Designing an antibody Fv against nidogen-2

A tryptophan on a helix is the landmark of this site on the thyroglobulin type-1 domain of mouse nidogen-2. The site also takes in aromatic residues on strands and charged residues in loops.

Target sequence: RTVCERWRESLLEHYGGTPRDDQYVPQCDDLGHFIPLQCHGKSDFCWCVDKDGRELQGTRSQPGTRPAC

Starting Fv: VH: QVQLQQSGPRLVRPSQTLSLTCAISGDSISSTSAVWSWIRQSPSRGLEWLGRTYYRSKWYDDYAVSVKSRITVNPDTSRNQFTLQLNSVTPEDTALYYCARSGPSTVLTASGFDYWGQGTLVTVSS VL: QSALTQPASVSGSPGQSITISCTGTSSDIDFFNDFSWYQQHPDKAPKVLLYEVSKRPSGVSSRFSGSKSGNTASLTISGLQAEDQADYHCSSPELVIGAVFGGGTKLTVL

Modelled complex:
């Protein structure tokens, strides 16, 4: 399993099912890699990530907007 | 410049509630790029993250499993401060308590604590 | 019991370089590829030296550098000075809550 898939699985298990709207669930592509644009809780805000899932500094958007990744 | 100023009692009896306050200057507790945490330090456990509060459209909090049943961290926007309440304390809660801010690198982790309060040594003893 | 392991103590002489390790003890540490380092002088609050493995905040000397290999992060202090005598802590985020800290390393400058 990839880093993104392991992270997603661990978070969902910790949440015990449906995550609350302030809880992050990693978004992985069909190959299990991090999608460059990550969003938190029903798109409250979004940020860009590197290949390891780290937030790129200065990319955190306000709710309702998206950074260019 | 961001500064965190702690206050609260230094002696608490077993079974009582430990309460501490962290006042913020140079930043807003409602900053969407900040996370506000309590961390304690003891000889037996070292540095131990306890909990956090932060604002992203509404207030959120998270607590360490080890204290989750006894802890509350509350923001106070009118005073630009946040508090720690730790219920039912025992001598094992004796520690040096810090408040700290995490920077904007990720809001979902409490890493990169760039500003710390001065510390409050709390003794839990009869 | 910490998920991050540091040596209890290290020592060095002025002008030397020393390295302090911080090793994750579980597979989840590989998942969280993000380490930070803190310096703590006696009776003082910790001060951030490095974040995201190797990035230095403004005002931190370039004598402090960081690296990571596998689940081990390293802090290197070059040109060791008397004022570097302090405790050093590493930290990594936990998956869903907060941070975990290593047990700390006491650096003695001889």

Numbering is sequential along each chain and follows no antibody scheme. None of these binders has been made or assayed; all structures and binding effects are computed. Each mutant is built on, and compared with, the best design so far, called the parent sequence.

1. Heavy-chain R56, in CDR-H2, rests against target F45, near the like charge of target R60. In CDR-H3, S105 grazes target E55, and L108 contacts target Y24, H40 and W47. Suppose the heavy chain has R to Y at position 56, S to D at position 105 and L to V at position 108. Is it predicted to make a poorer binder? Result: No, a better one, and this becomes the parent sequence. The pose shifts. Y56 lies against target F45, R60, S61 and Q62 and hydrogen-bonds to the S61 backbone. V108 meets target W7 and Y24, while D105 stays peripheral. Relief of charge repulsion may help, but no single mutation can be credited.

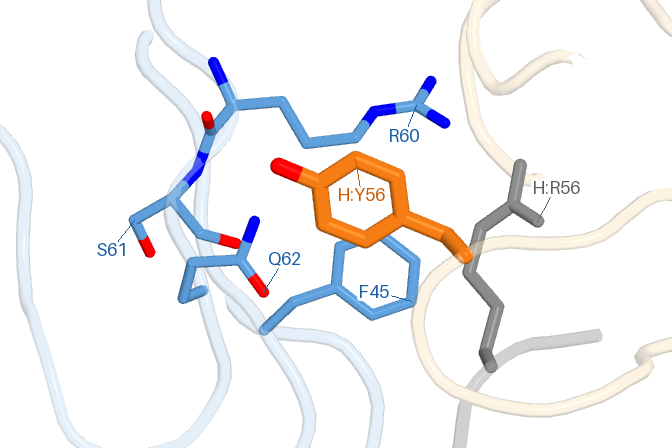
Heavy-chain R to Y at position 56, with the old side chain gray, the new one orange, and target F45, R60, S61 and Q62 blue. Only one of the repeated predictions is pictured each time, with dashes for its possible hydrogen bonds; the discussion ignores those that don't recur across predictions.

2. Heavy-chain V108 touches target W7 and Y24, and light-chain V96, in CDR-L3, touches target H14. What do heavy-chain V to P at position 108 and light-chain V to A at position 96 do to predicted affinity? Result: Nothing meaningful, so the parent sequence stays. Both positions keep their partners, with P108 adding target L11 and A96 adding target S10. Lost heavy-chain framework contacts with target H14 may offset these gains.

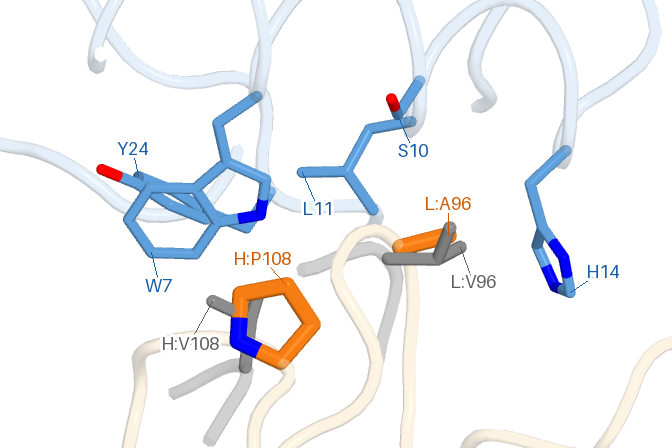
Light-chain V to A at position 96 and heavy-chain V to P at position 108, with target W7, S10, L11, H14 and Y24.

3. Light-chain V96 still leans on target H14. Does V to P at position 96 reduce predicted affinity? Result: No, it raises it, and the mutation is carried forward. P96 nestles against S10, L11 and H14 on the target helix and takes over from light-chain L95 a backbone hydrogen bond to target W7. Proline restricts the backbone, which plausibly holds the loop in a shape that fits the helix.

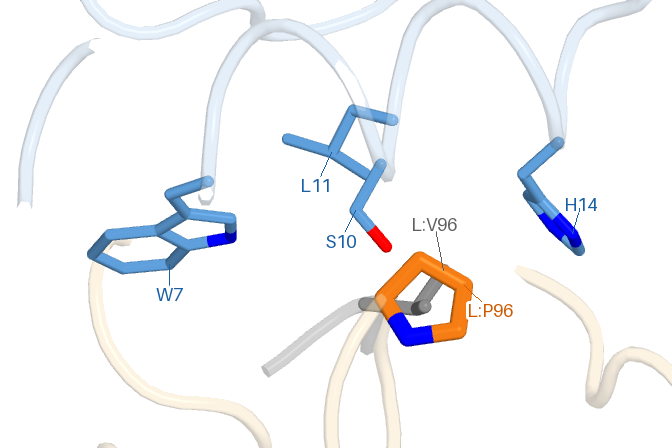
Light-chain V to P at position 96, with target W7, S10, L11 and H14.

4. Light-chain D34, in CDR-L1, only brushes target R54, and E94, in CDR-L3, has no stable target contact. True or false: with D to Y at position 34 and E to D at position 94, predicted binding falls below that of the parent sequence. Result: False; it improves, and both mutations are kept. Y34 lies against target R54, while D94 has no steady partner. An aromatic ring suits arginine's flat, charged group, a possible explanation, though the mutations are not tested separately.

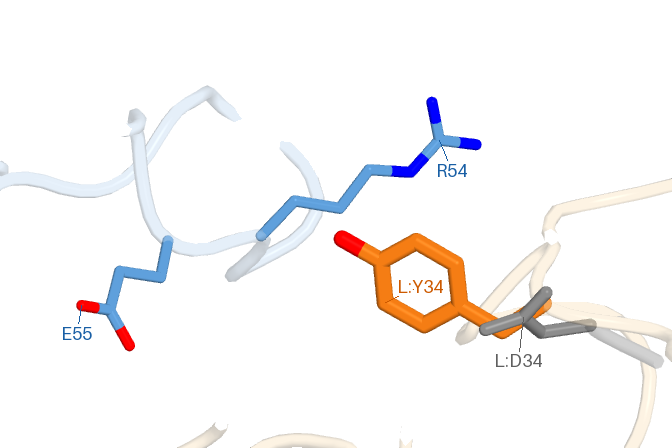
Light-chain D to Y at position 34, with target R54 and E55.

5. Light-chain P96 contacts target S10, L11 and H14, and its backbone bonds to target W7. How does modelled binding shift, if at all, with P to L at position 96? Result: It shifts sharply downward, so proline stays. Of those partners, L96 keeps only S10, and heavy-chain framework hydrogen bonds to target H14 disappear. The larger, more flexible residue probably disturbs how the helix sits.

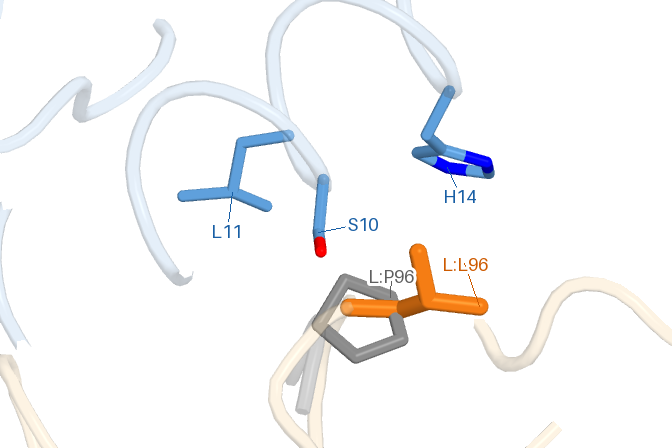
Light-chain P to L at position 96, with target S10, L11 and H14.

6. Heavy-chain Y60, in CDR-H2, covers target H40, D44 and F45 and hydrogen-bonds to D44. Should we expect Y to Q at position 60 to boost binding? Result: No, expect a decline, and tyrosine is retained. Q60 keeps target H40 and bonds to the backbone of target D22, but leaves D44 and F45. A flexible amide apparently cannot replace the broad ring against these strands.

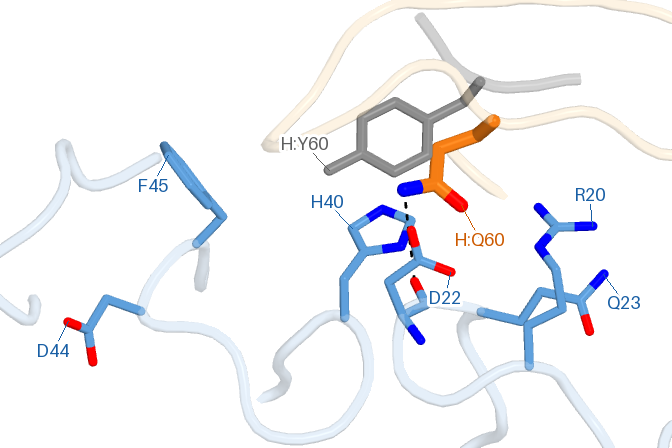
Heavy-chain Y to Q at position 60, with target D22, H40, D44 and F45.

7. In light-chain CDR-L1, F32 touches target W7, while N33 and Y34 touch target R54. Suppose we have F to Y at position 32, N to Y at position 33 and Y to S at position 34. Is a poorer binder predicted? Result: Yes, a poorer one, and none is kept. Y32 hydrogen-bonds to target W7, and Y33 to target D52 and R54, but S34 loses steady contact. Heavy-chain bonds to target D44 also vanish. These losses may outweigh the new hydrogen bonds.

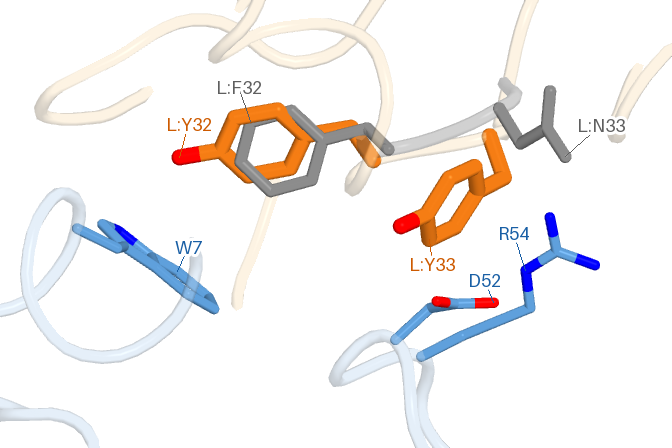
Light-chain F to Y at position 32 and N to Y at position 33, with target W7, D52 and R54.

8. Heavy-chain P104, in CDR-H3, skims target E55 and R60. What does P to E at position 104 do to computed affinity? Result: It holds steady, and the parent sequence is unchanged. E104 finds no lasting partner, and contacts elsewhere are both gained and lost. The position seems too peripheral for this charge to matter.

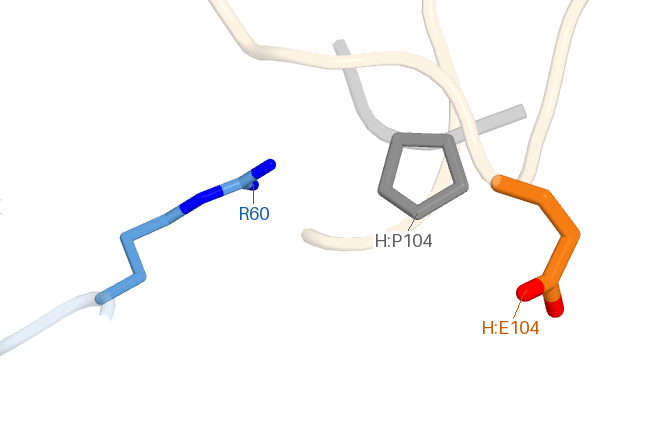
Heavy-chain P to E at position 104, with target R60.

9. Light-chain P96 sits against target S10, L11 and H14 and bonds to target W7. Does P to A at position 96 reduce predicted affinity? Result: Yes, it reduces it, so proline remains. A96 touches target H14 and makes a backbone hydrogen bond to target S10, but loses W7 and L11. Small size alone seems insufficient without the ring's shape and stiffness.

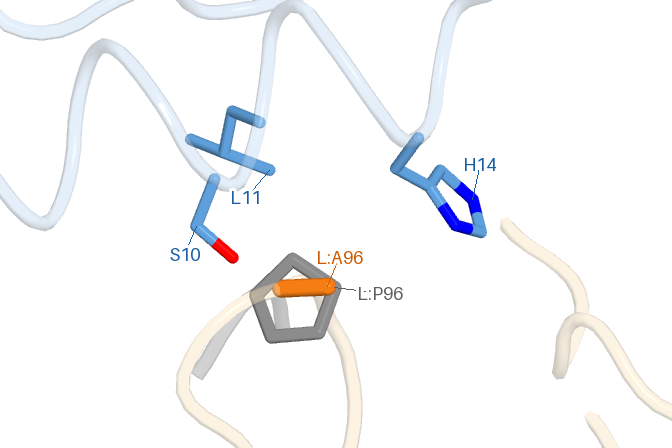
Light-chain P to A at position 96, with target S10, L11 and H14.

10. Heavy-chain V107, in CDR-H3, contacts target Y24, and light-chain D28, in CDR-L1, scarcely reaches target R6. True or false: with V to Y at position 107 and D to Y at position 28, the mutant is predicted to bind less well. Result: True, and it is set aside. Both tyrosines touch and hydrogen-bond to target W7, while heavy-chain V108 and light-chain F31 lose it. The new rings may displace better-fitting partners.

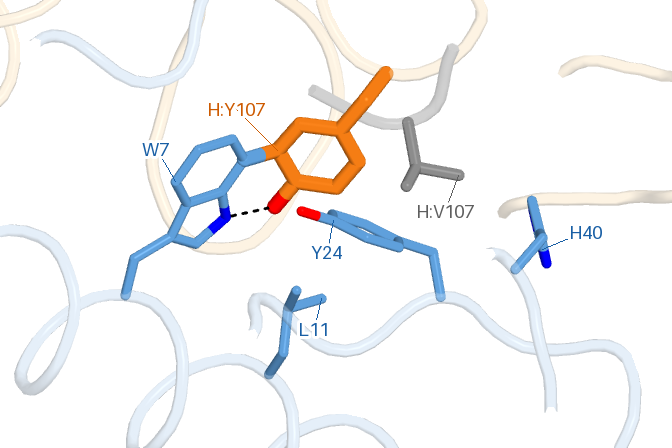
Heavy-chain V to Y at position 107, with target W7, L11, Y24 and H40.

11. Light-chain F31 touches target V3 and W7, F32 touches target W7, and P96 fits along the same helix. How does predicted binding shift with F to V at position 31, F to V at position 32 and P to I at position 96? Result: It falls steeply, and the parent sequence stands. V31 keeps only target V3, V32 still reaches target W7, and I96 keeps only target H14. Reduced cover of the helix is a likely cause, though the blame cannot be apportioned.

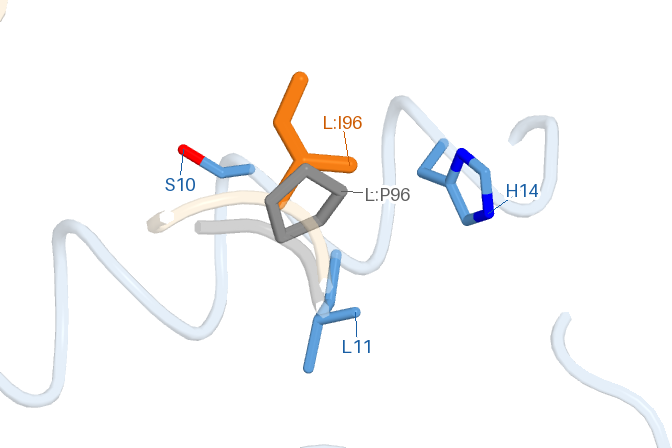
Light-chain P to I at position 96, with target S10, L11 and H14.

12. Heavy-chain Y56 contacts target F45, R60 and S61 and bonds to the S61 backbone. Should we expect Y to L at position 56 to boost binding? Result: No, expect a large decline, so tyrosine stays. L56 touches target H40 and F45 but leaves R60 and S61, and heavy-chain K58 loses its salt bridge to target D44. Tyrosine's reach and hydroxyl probably help it span the strand and loop.

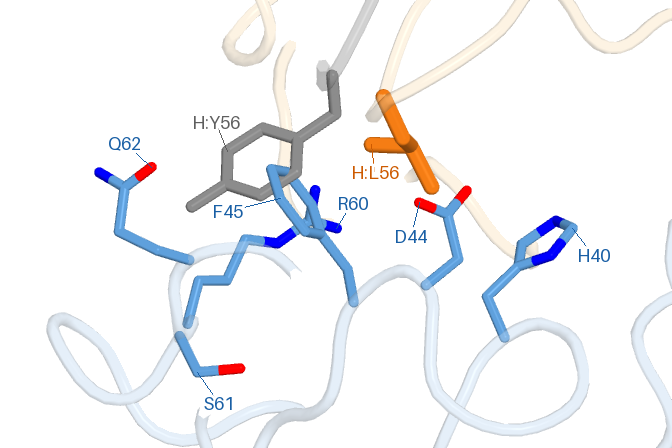
Heavy-chain Y to L at position 56, with target H40, D44, F45, R60 and S61.

13. Heavy-chain Y56 spans target F45, R60 and S61. Suppose it undergoes Y to I at position 56 instead. Is the mutant a poorer binder in the model? Result: Yes, a poorer one, and it is not adopted. I56 retains target F45 and R60 but lacks the bond to S61. Keeping R60 may explain why isoleucine costs less than leucine.

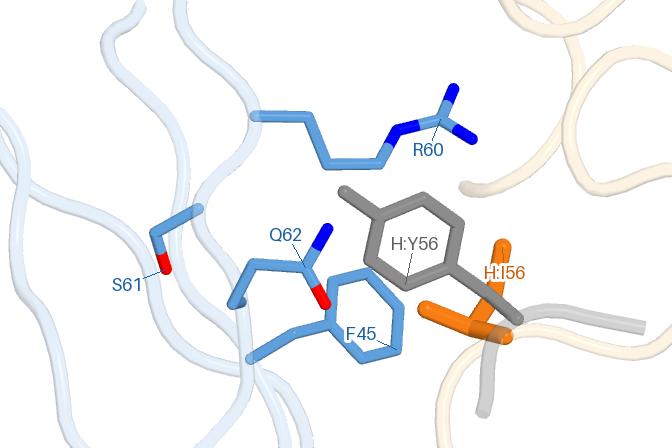
Heavy-chain Y to I at position 56, with target F45, R60, S61 and Q62.

14. Light-chain P96 engages target W7, S10, L11 and H14. What does P to Y at position 96 do to predicted affinity? Result: It lowers it greatly, and proline is kept. Y96 touches target S10 and H14 but loses L11 and the bond to W7. Heavy-chain bonds to target S61 and D44 also break, suggesting that bulk here unsettles the wider interface.

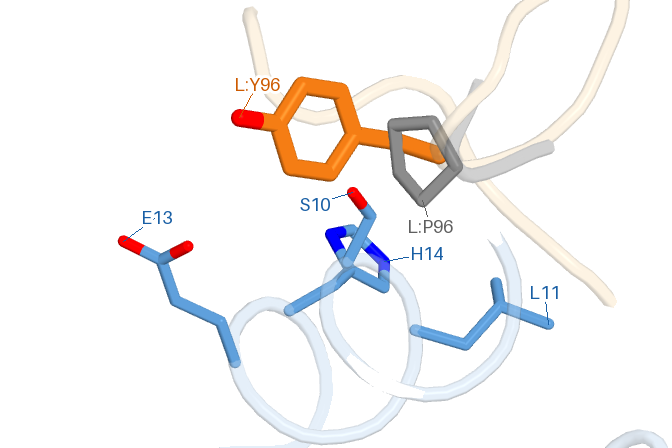
Light-chain P to Y at position 96, with target S10, L11, E13 and H14.

15. Heavy-chain Y60 lies on target H40, D44 and F45, and heavy-chain V108 touches target W7. Do Y to H at position 60 and V to L at position 108 reduce computed affinity? Result: Yes, severely, so neither is kept. H60 trades a hydrogen bond to target D44 for one to the target D22 backbone. L108 still touches target W7, but light-chain F31 no longer does. Either disturbance could contribute.

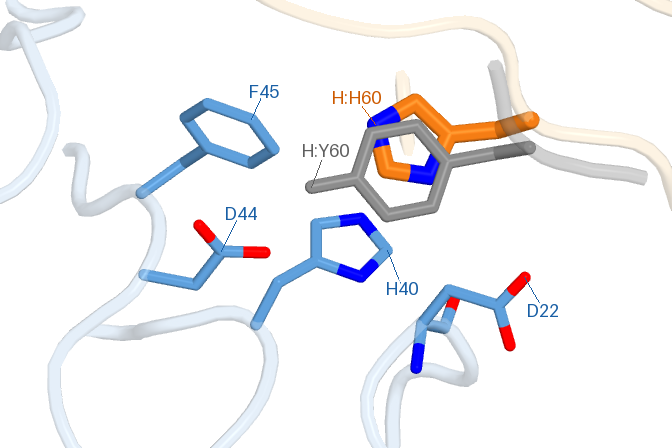
Heavy-chain Y to H at position 60, with target D22, H40, D44 and F45.

16. Light-chain F32 rests on target W7. True or false: with F to E at position 32, predicted binding is weaker than for the parent sequence. Result: True, and phenylalanine stays. E32 makes no stable target contact. A carboxylate favors water and is probably a poor substitute for a ring beside tryptophan.

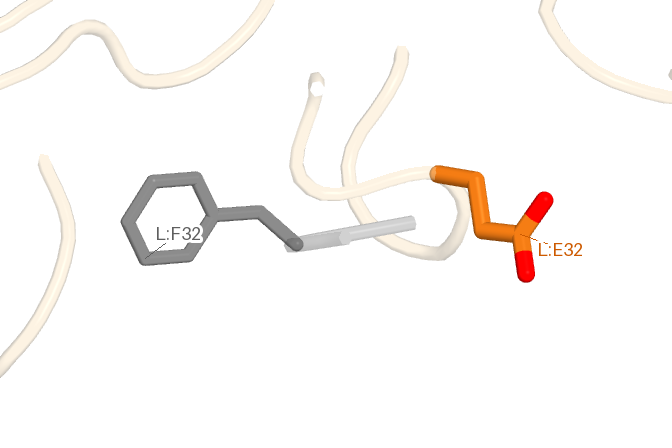
Light-chain F to E at position 32, with the old binder laid onto the new pose and no target residue near enough to draw.

17. Light-chain D28 grazes target R6, and light-chain I97, in CDR-L3, lightly brushes target L11, H14 and Y15. How does modelled binding shift with D to W at position 28 and I to L at position 97? Result: It drops sharply, and both are discarded. W28 contacts target V3 and R6, and L97 settles against target L11, H14 and Y15. These closer contacts do not explain the drop. Losses elsewhere might, as heavy-chain Y56, heavy-chain V108 and light-chain Y34 leave target R60, W7 and R54, respectively.

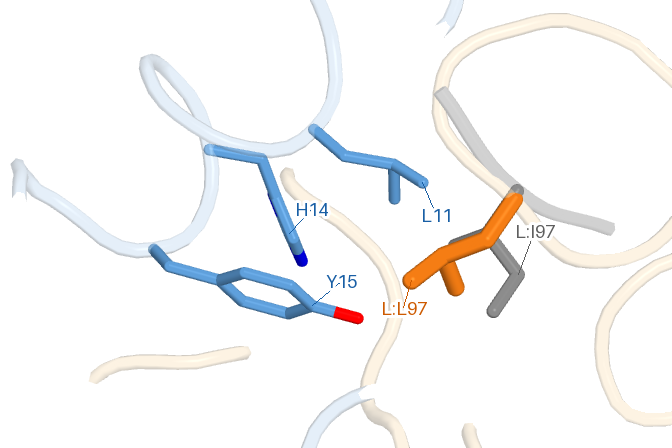
Light-chain I to L at position 97, with target L11, H14 and Y15.

18. Light-chain Y34 lies against target R54. Should we expect Y to W at position 34 to boost binding? Result: No, expect a decline, so tyrosine remains. W34 keeps target R54 and adds target D52, but heavy-chain K58 and Y60 lose their bonds to target D44. The larger ring may gain local contact at the expense of fit elsewhere.

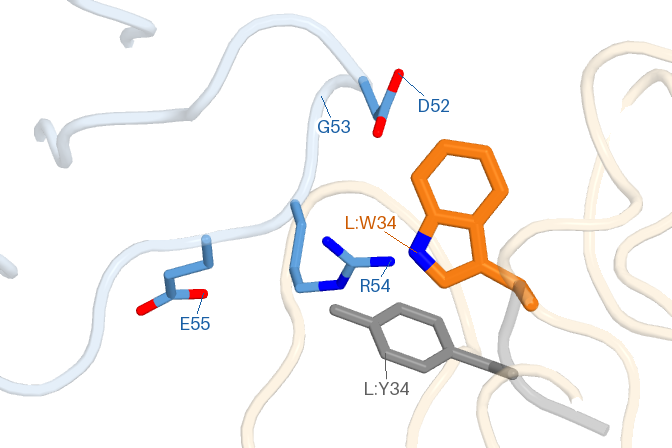
Light-chain Y to W at position 34, with target D52, G53, R54 and E55.

19. Heavy-chain Y60 contacts target H40, D44 and F45, and heavy-chain V107 contacts target Y24. Suppose Y to N at position 60 and V to I at position 107 are present. Is a poorer binder predicted? Result: Yes, a much poorer one, and the parent sequence stands. N60 touches only target D22, while I107 moves to target H40, W47 and R60. Losing the tyrosine ring is a plausible cause, as with glutamine, but isoleucine may share the blame.

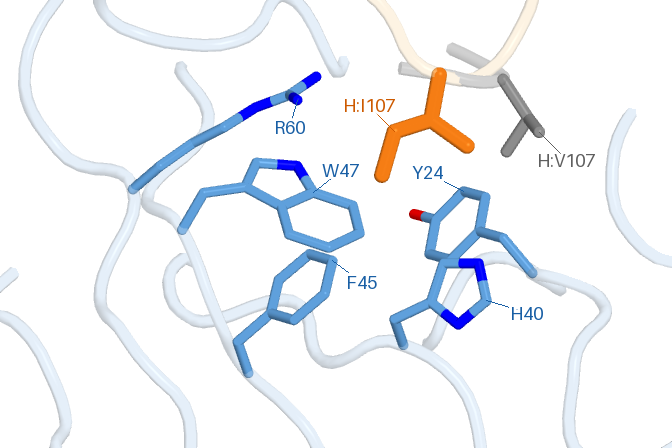
Heavy-chain V to I at position 107, with target Y24, H40, F45, W47 and R60.

The best design overall is mutant 4, carrying heavy-chain Y56, D105 and V108 and light-chain Y34, D94 and P96. It is predicted to bind far better than the starting Fv, and its interface is modelled with moderate confidence.

Final Fv: VH: QVQLQQSGPRLVRPSQTLSLTCAISGDSISSTSAVWSWIRQSPSRGLEWLGRTYYYSKWYDDYAVSVKSRITVNPDTSRNQFTLQLNSVTPEDTALYYCARSGPDTVVTASGFDYWGQGTLVTVSS VL: QSALTQPASVSGSPGQSITISCTGTSSDIDFFNYFSWYQQHPDKAPKVLLYEVSKRPSGVSSRFSGSKSGNTASLTISGLQAEDQADYHCSSPDLPIGAVFGGGTKLTVL

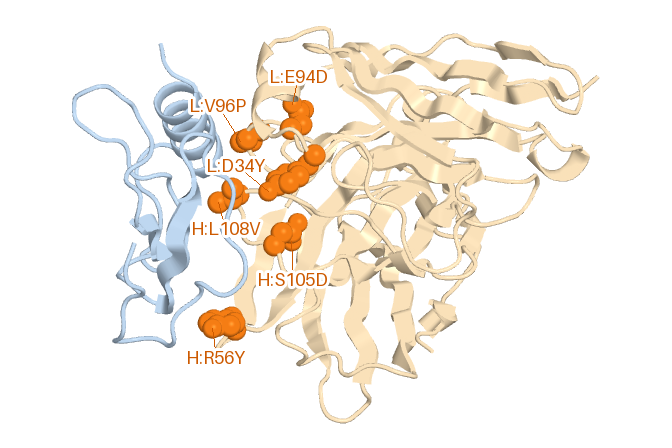
The whole final complex, with the target pale blue, the binder pale orange and side chains that differ from the start as orange spheres.

Along the target helix, the predictions favor nonpolar cover of W7, supplied by light-chain F31, F32 and L95 and heavy-chain V108. They favor compact, rigid proline at light-chain position 96, against target S10, L11 and H14. Across the strands and adjoining loop, they favor tyrosines at heavy-chain positions 56 and 60, which share target F45 and hydrogen-bond to target S61 and D44, respectively. Beside target R54, tyrosine at light-chain position 34 is preferred to tryptophan.

The predictions argue against bulk at light-chain position 96, negative charge at light-chain position 32, aliphatic side chains at heavy-chain position 56 and smaller polar ones at heavy-chain position 60. They also discourage adding large rings at the margins when the new contacts come at the cost of established ones.